The target is an EVE domain-containing protein from Mycolicibacterium. The site is made largely of loops, notably a stretch of proline and glutamines, with charged helical residues nearby. The binder is a helical minibinder of 76 residues.

Target sequence: MRIDLDTLGAWVIKCNPAVTELAPMVATGRANSSWCVAENYRTRLMAPGQQVVFWVSAHRQQGIWGAGTVTAAPAPVDGALRVGVCLPLLSRPVTAAELKVVPGLAGIEPLRAPQQSNPSWLHAGEWDLVAPLLSAAR

Starting binder: NEYEEYLAELRELVEAAKAEGAITEENEEYFEAALKFYEDGDLDEEDLENSLASMREQIALLRRLIRRARRRARRR

This is the structural model for those sequences.
Amino acid sequence: MRIDLDTLGAWVIKCNPAVTELAPMVATGRANSSWCVAENYRTRLMAPGQQVVFWVSAHRQQGIWGAGTVTAAPAPVDGALRVGVCLPLLSRPVTAAELKVVPGLAGIEPLRAPQQSNPSWLHAGEWDLVAPLLSAAR
Amino acid sequence: NEYEEYLAELRELVEAAKAEGAITEENEEYFEAALKFYEDGDLDEEDLENSLASMREQIALLRRLIRRARRRARRR
């Protein structure tokens, strides 16, 4: 399915702790406010106000650690395209293990392609299933 | 081709990293998902470019982790 604004539920910003340090984000209670994104048709759709989830990969508690919104559309910074976000961390992660047992969530992009460039995305149907889990974990 | 060359190198590095204790069990799951994604191979043109870039990043990451593990082994 190709992303458009009618099918978009939420963007996913993915973090591998072996690449980007997790501890400063835990200490502040927020994910970093700026992330590199690929230059492609997806990133041209990113705009302030859209929903974003923060995904931590390669971790004992891998899964969704935060949720928030795009604050600034992707723009060049030092030769790389970066998106602005505000991503407060949840009081507890919604883990990949929890997500995998929900019908309709086992095939979400951050599970199938954790290593691909940001952003990943959840289509509207997936977001409808994820959003209540995030509300419970705030 | 470039895609197949990167994929072959990535497979070798994942095996080397496992053998040398350079990655954790959680990291193994991450890299195994990545390998499955690349091996499935049904990519449009845009996904191909993204996959080439991401494979280069994974190769660089694994090389760093292996170097770190080898340094730890030499210090014992």

Nothing here is measured: all structures are computed, and each change in binding reflects a model's assessment of the predicted interface. Substitutions are always in the binder, and each step is compared with the baseline, the best design so far.

Step 1 is A34E/E46R/D47E. Binder A34, in helix 2, rests against target Q115; in helix 3, E46 grazes target N40 and Y41, and D47 has no steady partner. Versus the baseline, this variant is predicted to bind far worse. The model cannot place it reliably, so there are no new contacts to read. A charge crowded against Q115 or the charge reversal at 46 could be responsible.

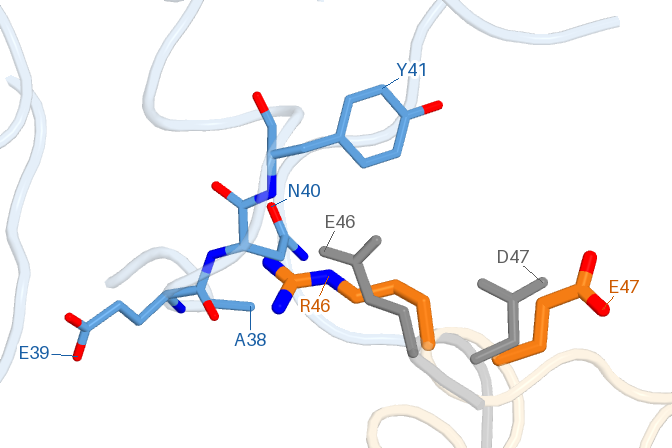
E46R and D47E overlaid on the baseline pose near target A38, E39, N40 and Y41, with old side chains gray, new ones orange and target residues blue. Dashes in these pictures mark polar contacts in a single prediction; the text follows the consensus of the predictions, so the two can differ.

Step 2 is Y38N, replacing a helix 2 ring that lies against target Q115. Due to Y38N, the predicted interaction is severely undermined. Asparagine only brushes Q115, and a new hydrogen bond from binder S54 to that residue's backbone does not compensate. The short amide probably lacks the reach and surface of tyrosine.

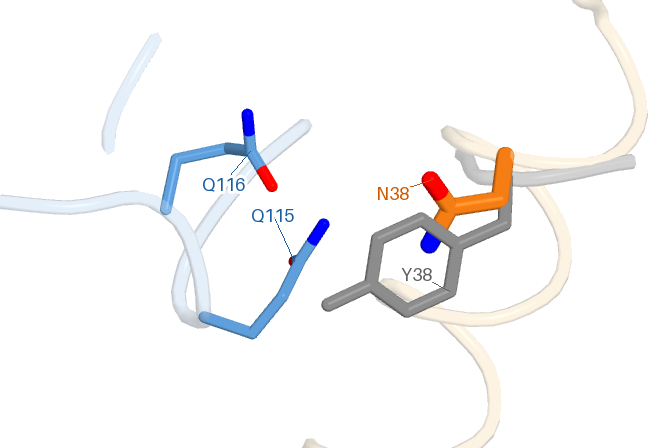
Y38N beside target Q115 and Q116.

Step 3 is Y30L. Binder Y30, in helix 2, spans target S57, A58, P114 and Q115. Per the model, Y30L probably impairs recognition of the target a great deal. Leucine keeps the other contacts but loses A58, and binder Y38 leaves target Q115. Despite some gains elsewhere, a branched aliphatic group seems a poor stand-in for a flat ring between these loops.

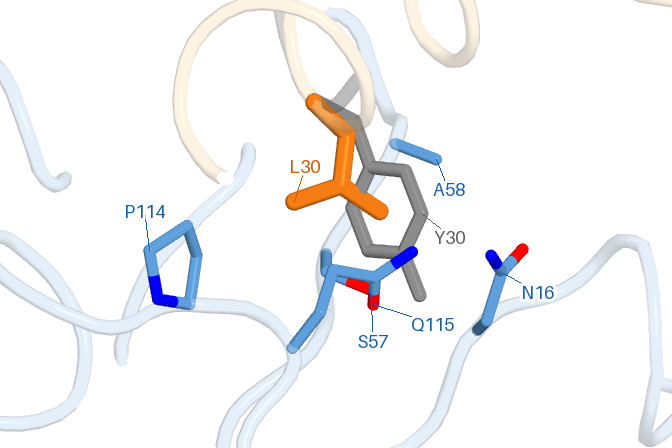
Y30L among target N16, S57, A58, P114 and Q115.

Step 4 is A33S, at a helix 2 methyl group touching target P114. Note: A33S is expected to strengthen the complex. Serine has no steady contact, so nothing local explains the gain. Elsewhere, binder N27 and Y38 form hydrogen bonds to target N16 and Q116, and binder E46 pairs with target R42, while hydrogen bonds from binder E29 and S54 disappear. A small shift in pose may be the cause. A33S enters the baseline.

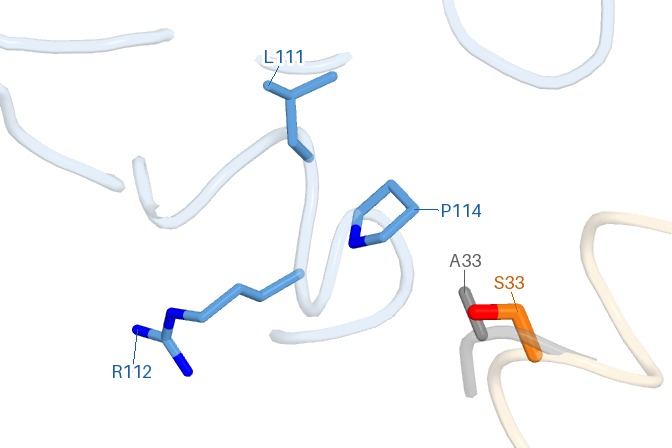
A33S near target L111, R112 and P114.

Step 5 is F37N/E46D/E49D. Binder F37, in helix 2, covers target A113 and Q116, E46 contacts target Y41 and forms a salt bridge with R42, and E49 has no steady partner. Versus the baseline, the modelled variant binds worse. N37 keeps A113 and hydrogen-bonds to Q115 but leaves Q116, while D46 loses the salt bridge. Binder Y38 and N50 also lose contacts with target Q116. Loss of the ring is a plausible cause, though it is not isolated here.

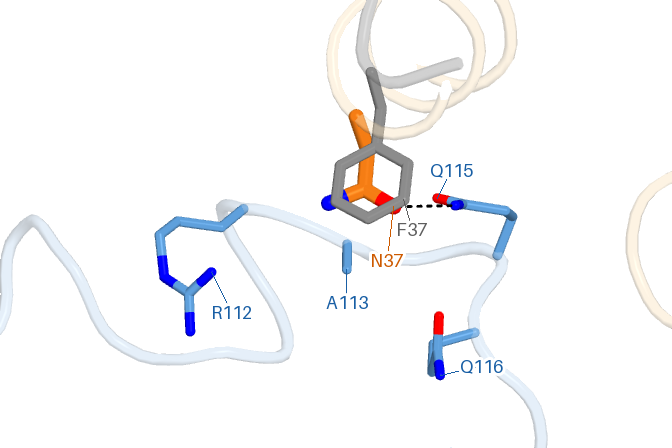
F37N with target R112, A113, Q115 and Q116.

Step 6 is E49D alone, at a helix 3 position with no lasting target contact. With E49D, the computed interaction is essentially undisturbed. Aspartate keeps the charge and likewise finds no partner, which suggests that the previous loss came from positions 37 or 46. The baseline keeps E49.

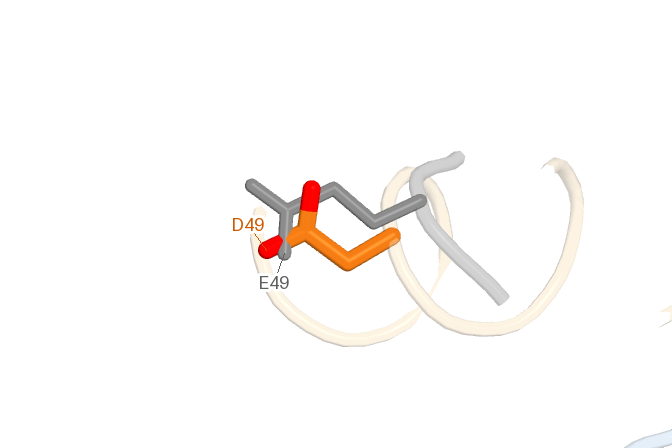
E49D, with no target residue close enough to draw.

Step 7 is S33L/A34M/E46D. Binder S33 has no steady contact, A34 meets target Q115, and E46 engages target Y41 and R42. Per the model, the trio probably enhances recognition of the target. L33 settles against P114, M34 lies along Q115, and D46 stays on Y41 while forming a salt bridge with target R2. Binder E26 gains a backbone hydrogen bond with target H59, and binder E29 regains its links to target Q62 and K100. Larger nonpolar side chains may cover the loop better, but no single substitution can be credited. All three join the baseline.

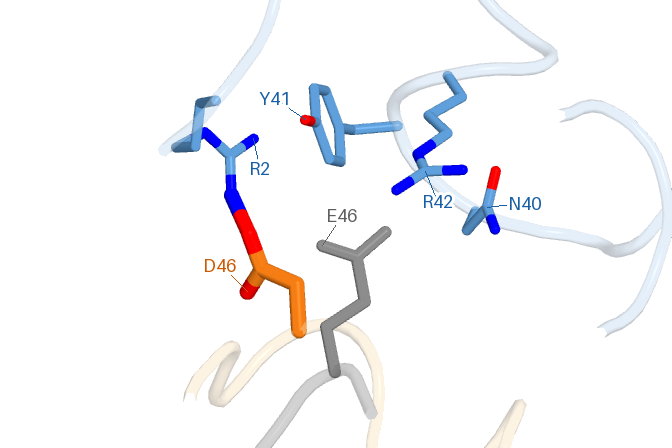
E46D near target R2, N40, Y41 and R42.

Step 8 is Y30M/S51I/S54G. Binder Y30 now adds a hydrogen bond to target N16 to its earlier contacts. In helix 3, S51 hydrogen-bonds to target Q116, and S54 touches Q116 and hydrogen-bonds to S117. Note: this combination is expected to weaken the complex greatly. M30 loses N16 and Q115, I51 only skims Q116, and G54 retains just a backbone hydrogen bond to S117. Each substitution removes a hydroxyl, so the damage could be shared.

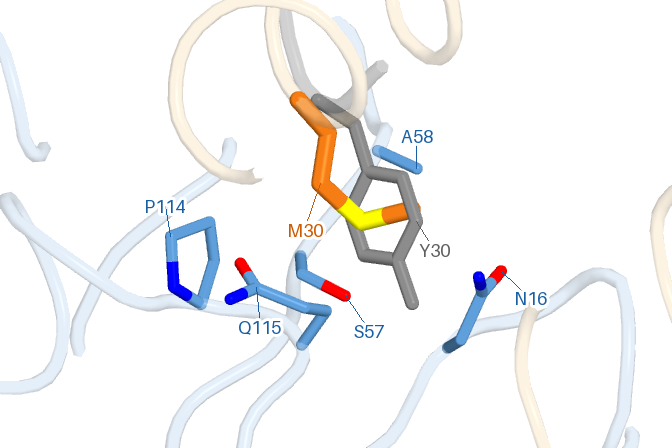
Y30M with target N16, S57, A58, P114 and Q115.

Step 9 is Y30M alone, replacing the ring that reaches from target N16 to Q115. Versus the baseline, Y30M is predicted to bind far worse. Methionine touches only target A58 and P114, and binder E26 and E29 lose polar links. This substitution is enough for a large loss. Together with Y30L, it suggests that the position needs tyrosine's ring, its hydroxyl or both.

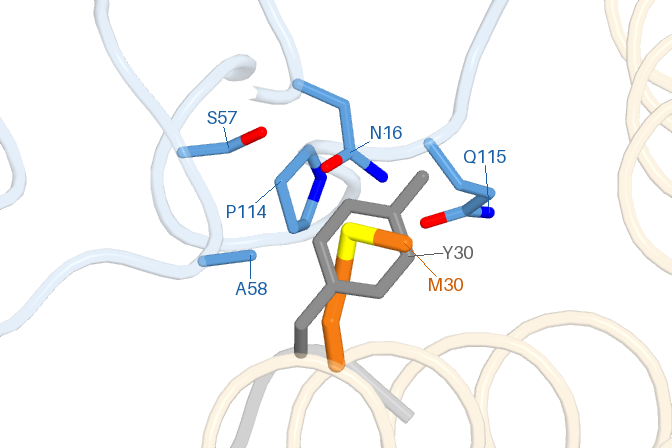
Y30M as a single substitution among target N16, S57, A58, P114 and Q115.

Step 10 is L33V/D44S/R68V. Binder L33 sits on target P114, while loop residue D44 and helix 3 residue R68 make glancing contact with target M1 and A18, respectively. Under these substitutions, the predicted interaction is about the same. V33 touches target R112 and P114, and S44 and V68 have no steady partners. Valine apparently covers the proline adequately, and the peripheral contacts seem dispensable. The baseline stays.

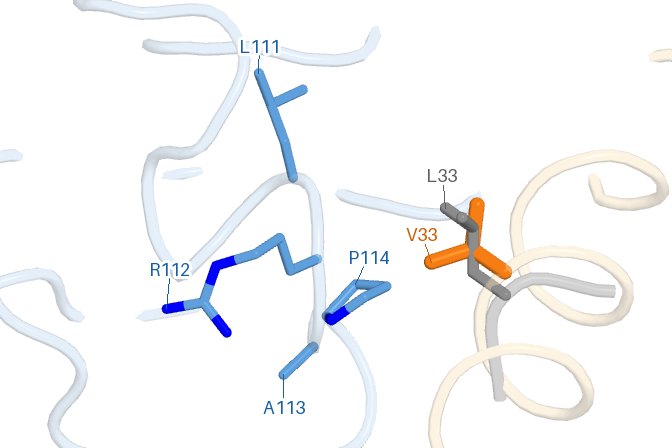
L33V against target L111, R112, A113 and P114.

Step 11 is E29D/Y38D/Q58T. Binder E29, in helix 2, hydrogen-bonds to target Q62 and pairs with K100. Y38 lies against target Q115 and Q116, hydrogen-bonding to the latter, and Q58 meets Q115 from helix 3. Per the model, this set probably impairs recognition severely. No dependable binding arrangement emerges. All three side chains become shorter and may fall short of their partners, and step 2 makes the lost tyrosine a likely contributor.

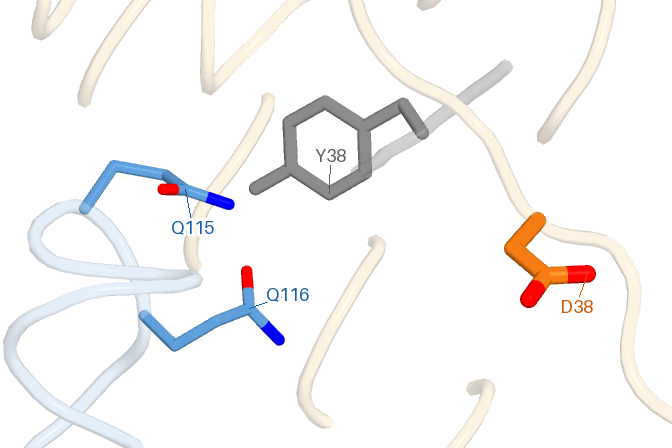
Y38D overlaid on the baseline pose beside target Q115 and Q116.

Step 12 is S51I, replacing the serine that hydrogen-bonds to target Q116. Note: S51I is expected to weaken the complex. Isoleucine makes only marginal contact with Q116, and binder Y38 also loses its packing against that residue. A branched hydrocarbon cannot hydrogen-bond to the glutamine amide and may disturb the fit around it. The baseline keeps S51.

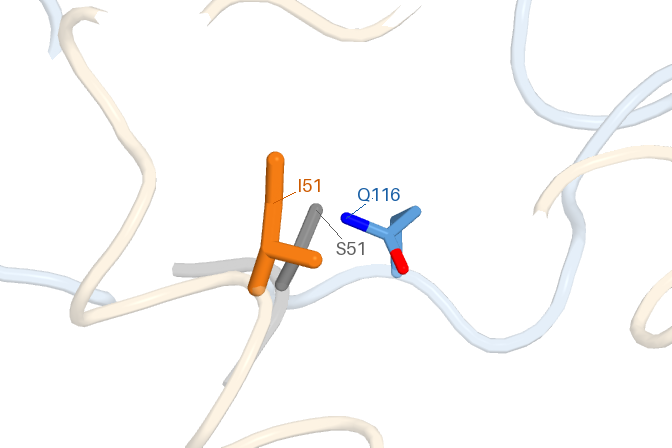
S51I next to target Q116.

Step 13 is E26S. Binder E26, in the loop before helix 2, lies against target H59 and R60, with a backbone hydrogen bond to the first and a salt bridge to the second. Versus the baseline, the modelled E26S variant binds worse. Serine merely brushes target A58, H59 and R60. Glutamate's length and charge probably hold this loop close enough for the backbones to pair.

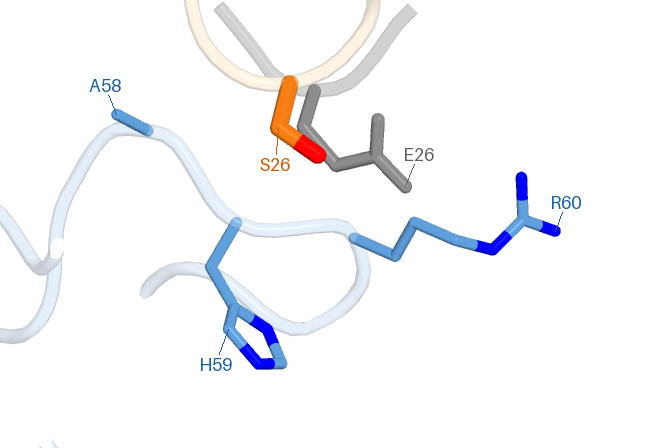
E26S near target A58, H59 and R60.

Step 14 is F37A, removing the ring that covers target A113 and Q116. Due to F37A, the computed interaction is badly undermined. Alanine keeps only A113, and binder Y30 loses its hold on target N16. New contacts from binder D42 to target R112 and from binder D44 to target Y41 do not make up for this. The ring probably both covers the loop and steadies helix 2 across the site.

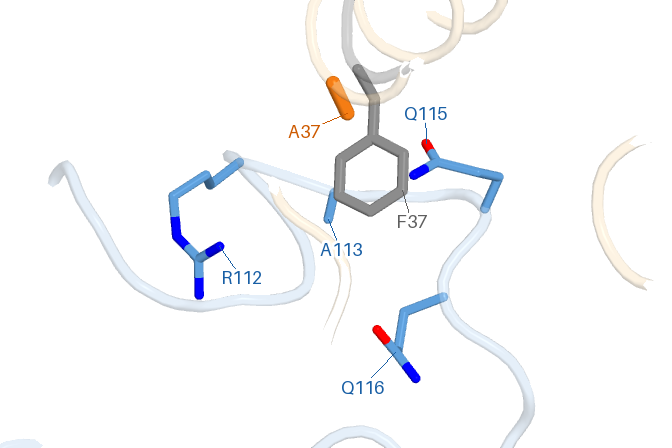
F37A among target R112, A113, Q115 and Q116.

Step 15 is Y30M/L33K/Q58A. Binder Y30 bridges the target loops and bonds to N16, L33 covers target P114, and Q58 touches target Q115. Per the model, these substitutions probably impair recognition heavily. The binder's placement becomes too uncertain to assign contacts. Y30M is already very costly alone, so little can be inferred about the other two.

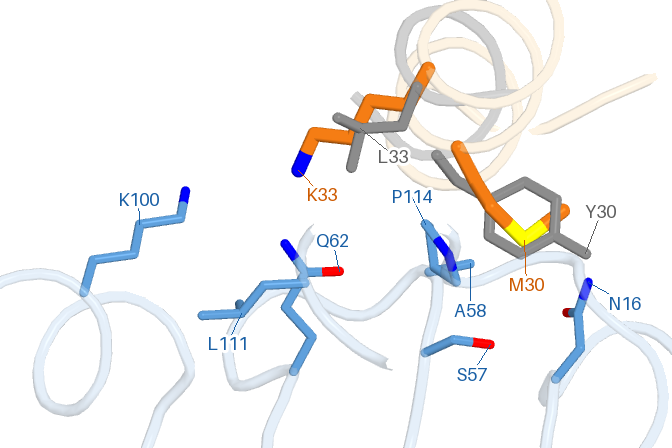
Y30M and L33K with target N16, S57, A58, Q62, K100, L111 and P114.

Step 16 is E2L, at a helix 1 residue with no steady target contact. Note: E2L is expected to leave the complex about unchanged. Leucine makes no contact either, so the position probably lies too far from the site to matter. The baseline keeps E2.

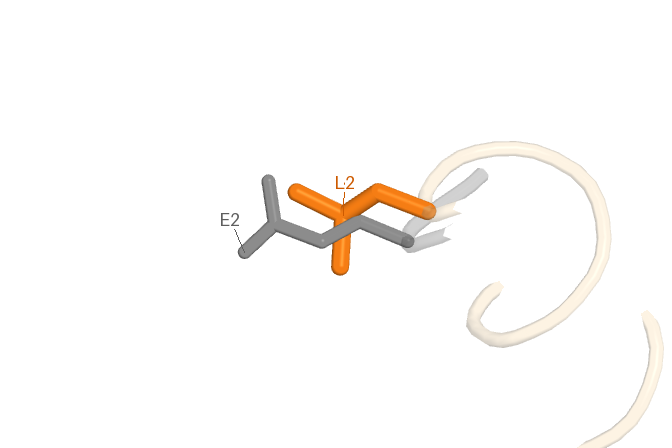
E2L, with no target residue within drawing range.

Step 17 is F37I/S51D/S54Q. Binder F37 covers target A113 and Q116, while S51 and S54 hydrogen-bond to target Q116 and S117, respectively. Versus the baseline, this variant is predicted to bind far worse. The model finds no convincing way to dock it. Losing the ring while enlarging both serines may spoil the fit around Q116, though the effects cannot be separated.

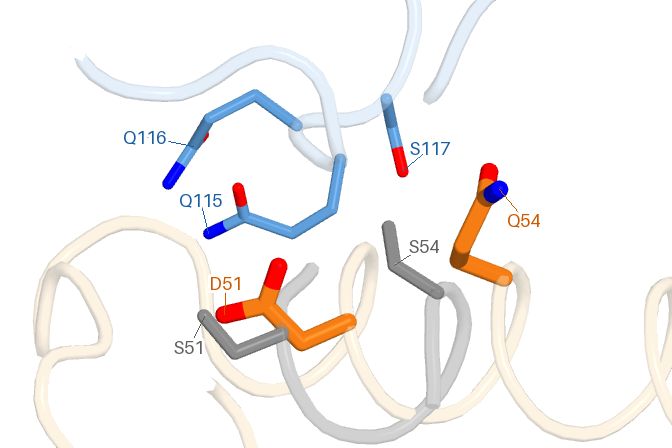
S51D and S54Q near target Q115, Q116 and S117.

Step 18 is E29D/M34F/D46E. Binder E29 links to target Q62 and K100, M34 lies along target Q115, and D46 engages target R2 and Y41. Due to these substitutions, the predicted interaction is sharply undermined. The pose is too doubtful to read contacts from. Earlier baselines accommodate E46, so suspicion falls more on the shorter acid at 29 or the rigid ring at 34, neither tested alone.

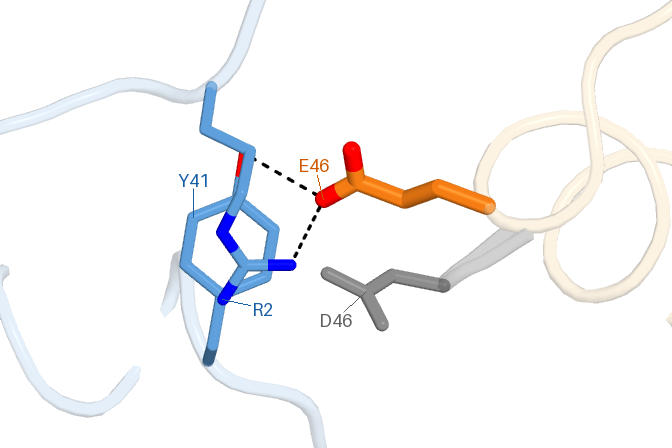
D46E beside target R2 and Y41.

The best design overall comes from step 7 and differs from the start by A33L/A34M/E46D. Its modelled interface is confident, and it is predicted to bind far better than the starting design.

Final binder: NEYEEYLAELRELVEAAKAEGAITEENEEYFELMLKFYEDGDLDEDDLENSLASMREQIALLRRLIRRARRRARRR

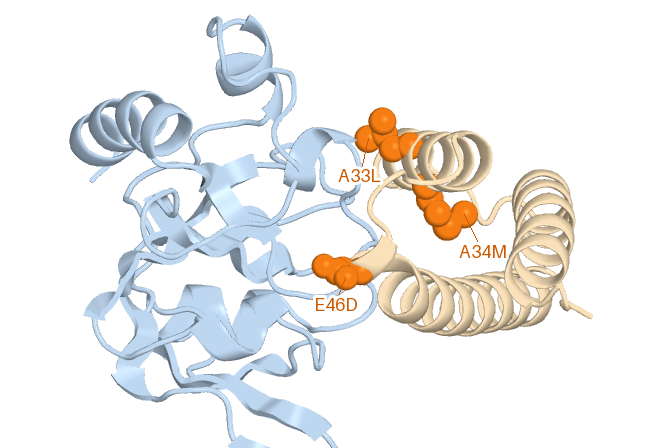
The final complex, with the target pale blue, the binder pale orange and side chains that differ from the start as orange spheres.

The predictions favor a binder that surrounds the target loop from A113 to S117 with aromatic side chains from helix 2. Binder Y30, F37 and Y38 carry this interface: Y30 bridges to target N16, S57 and A58, and F37 and Y38 flank target Q116. Between them, leucine or valine at binder 33 suits target P114, and methionine at 34 suits target Q115, though this evidence comes from combined substitutions.

Around that core, the model favors a small hydrogen-bonding side chain at binder 51 and glutamate at 26, facing target R60. With less direct support, it favors serine at 54 by target S117, glutamate at 29 by target Q62 and K100, and acids at 46 and 47 by target R2 and R42. Binder positions 2, 44, 49 and 68 tolerate the changes tried. The predictions argue against trading the three rings for smaller or aliphatic side chains, putting a bulky hydrophobic group at 51, or removing the long acid at 26.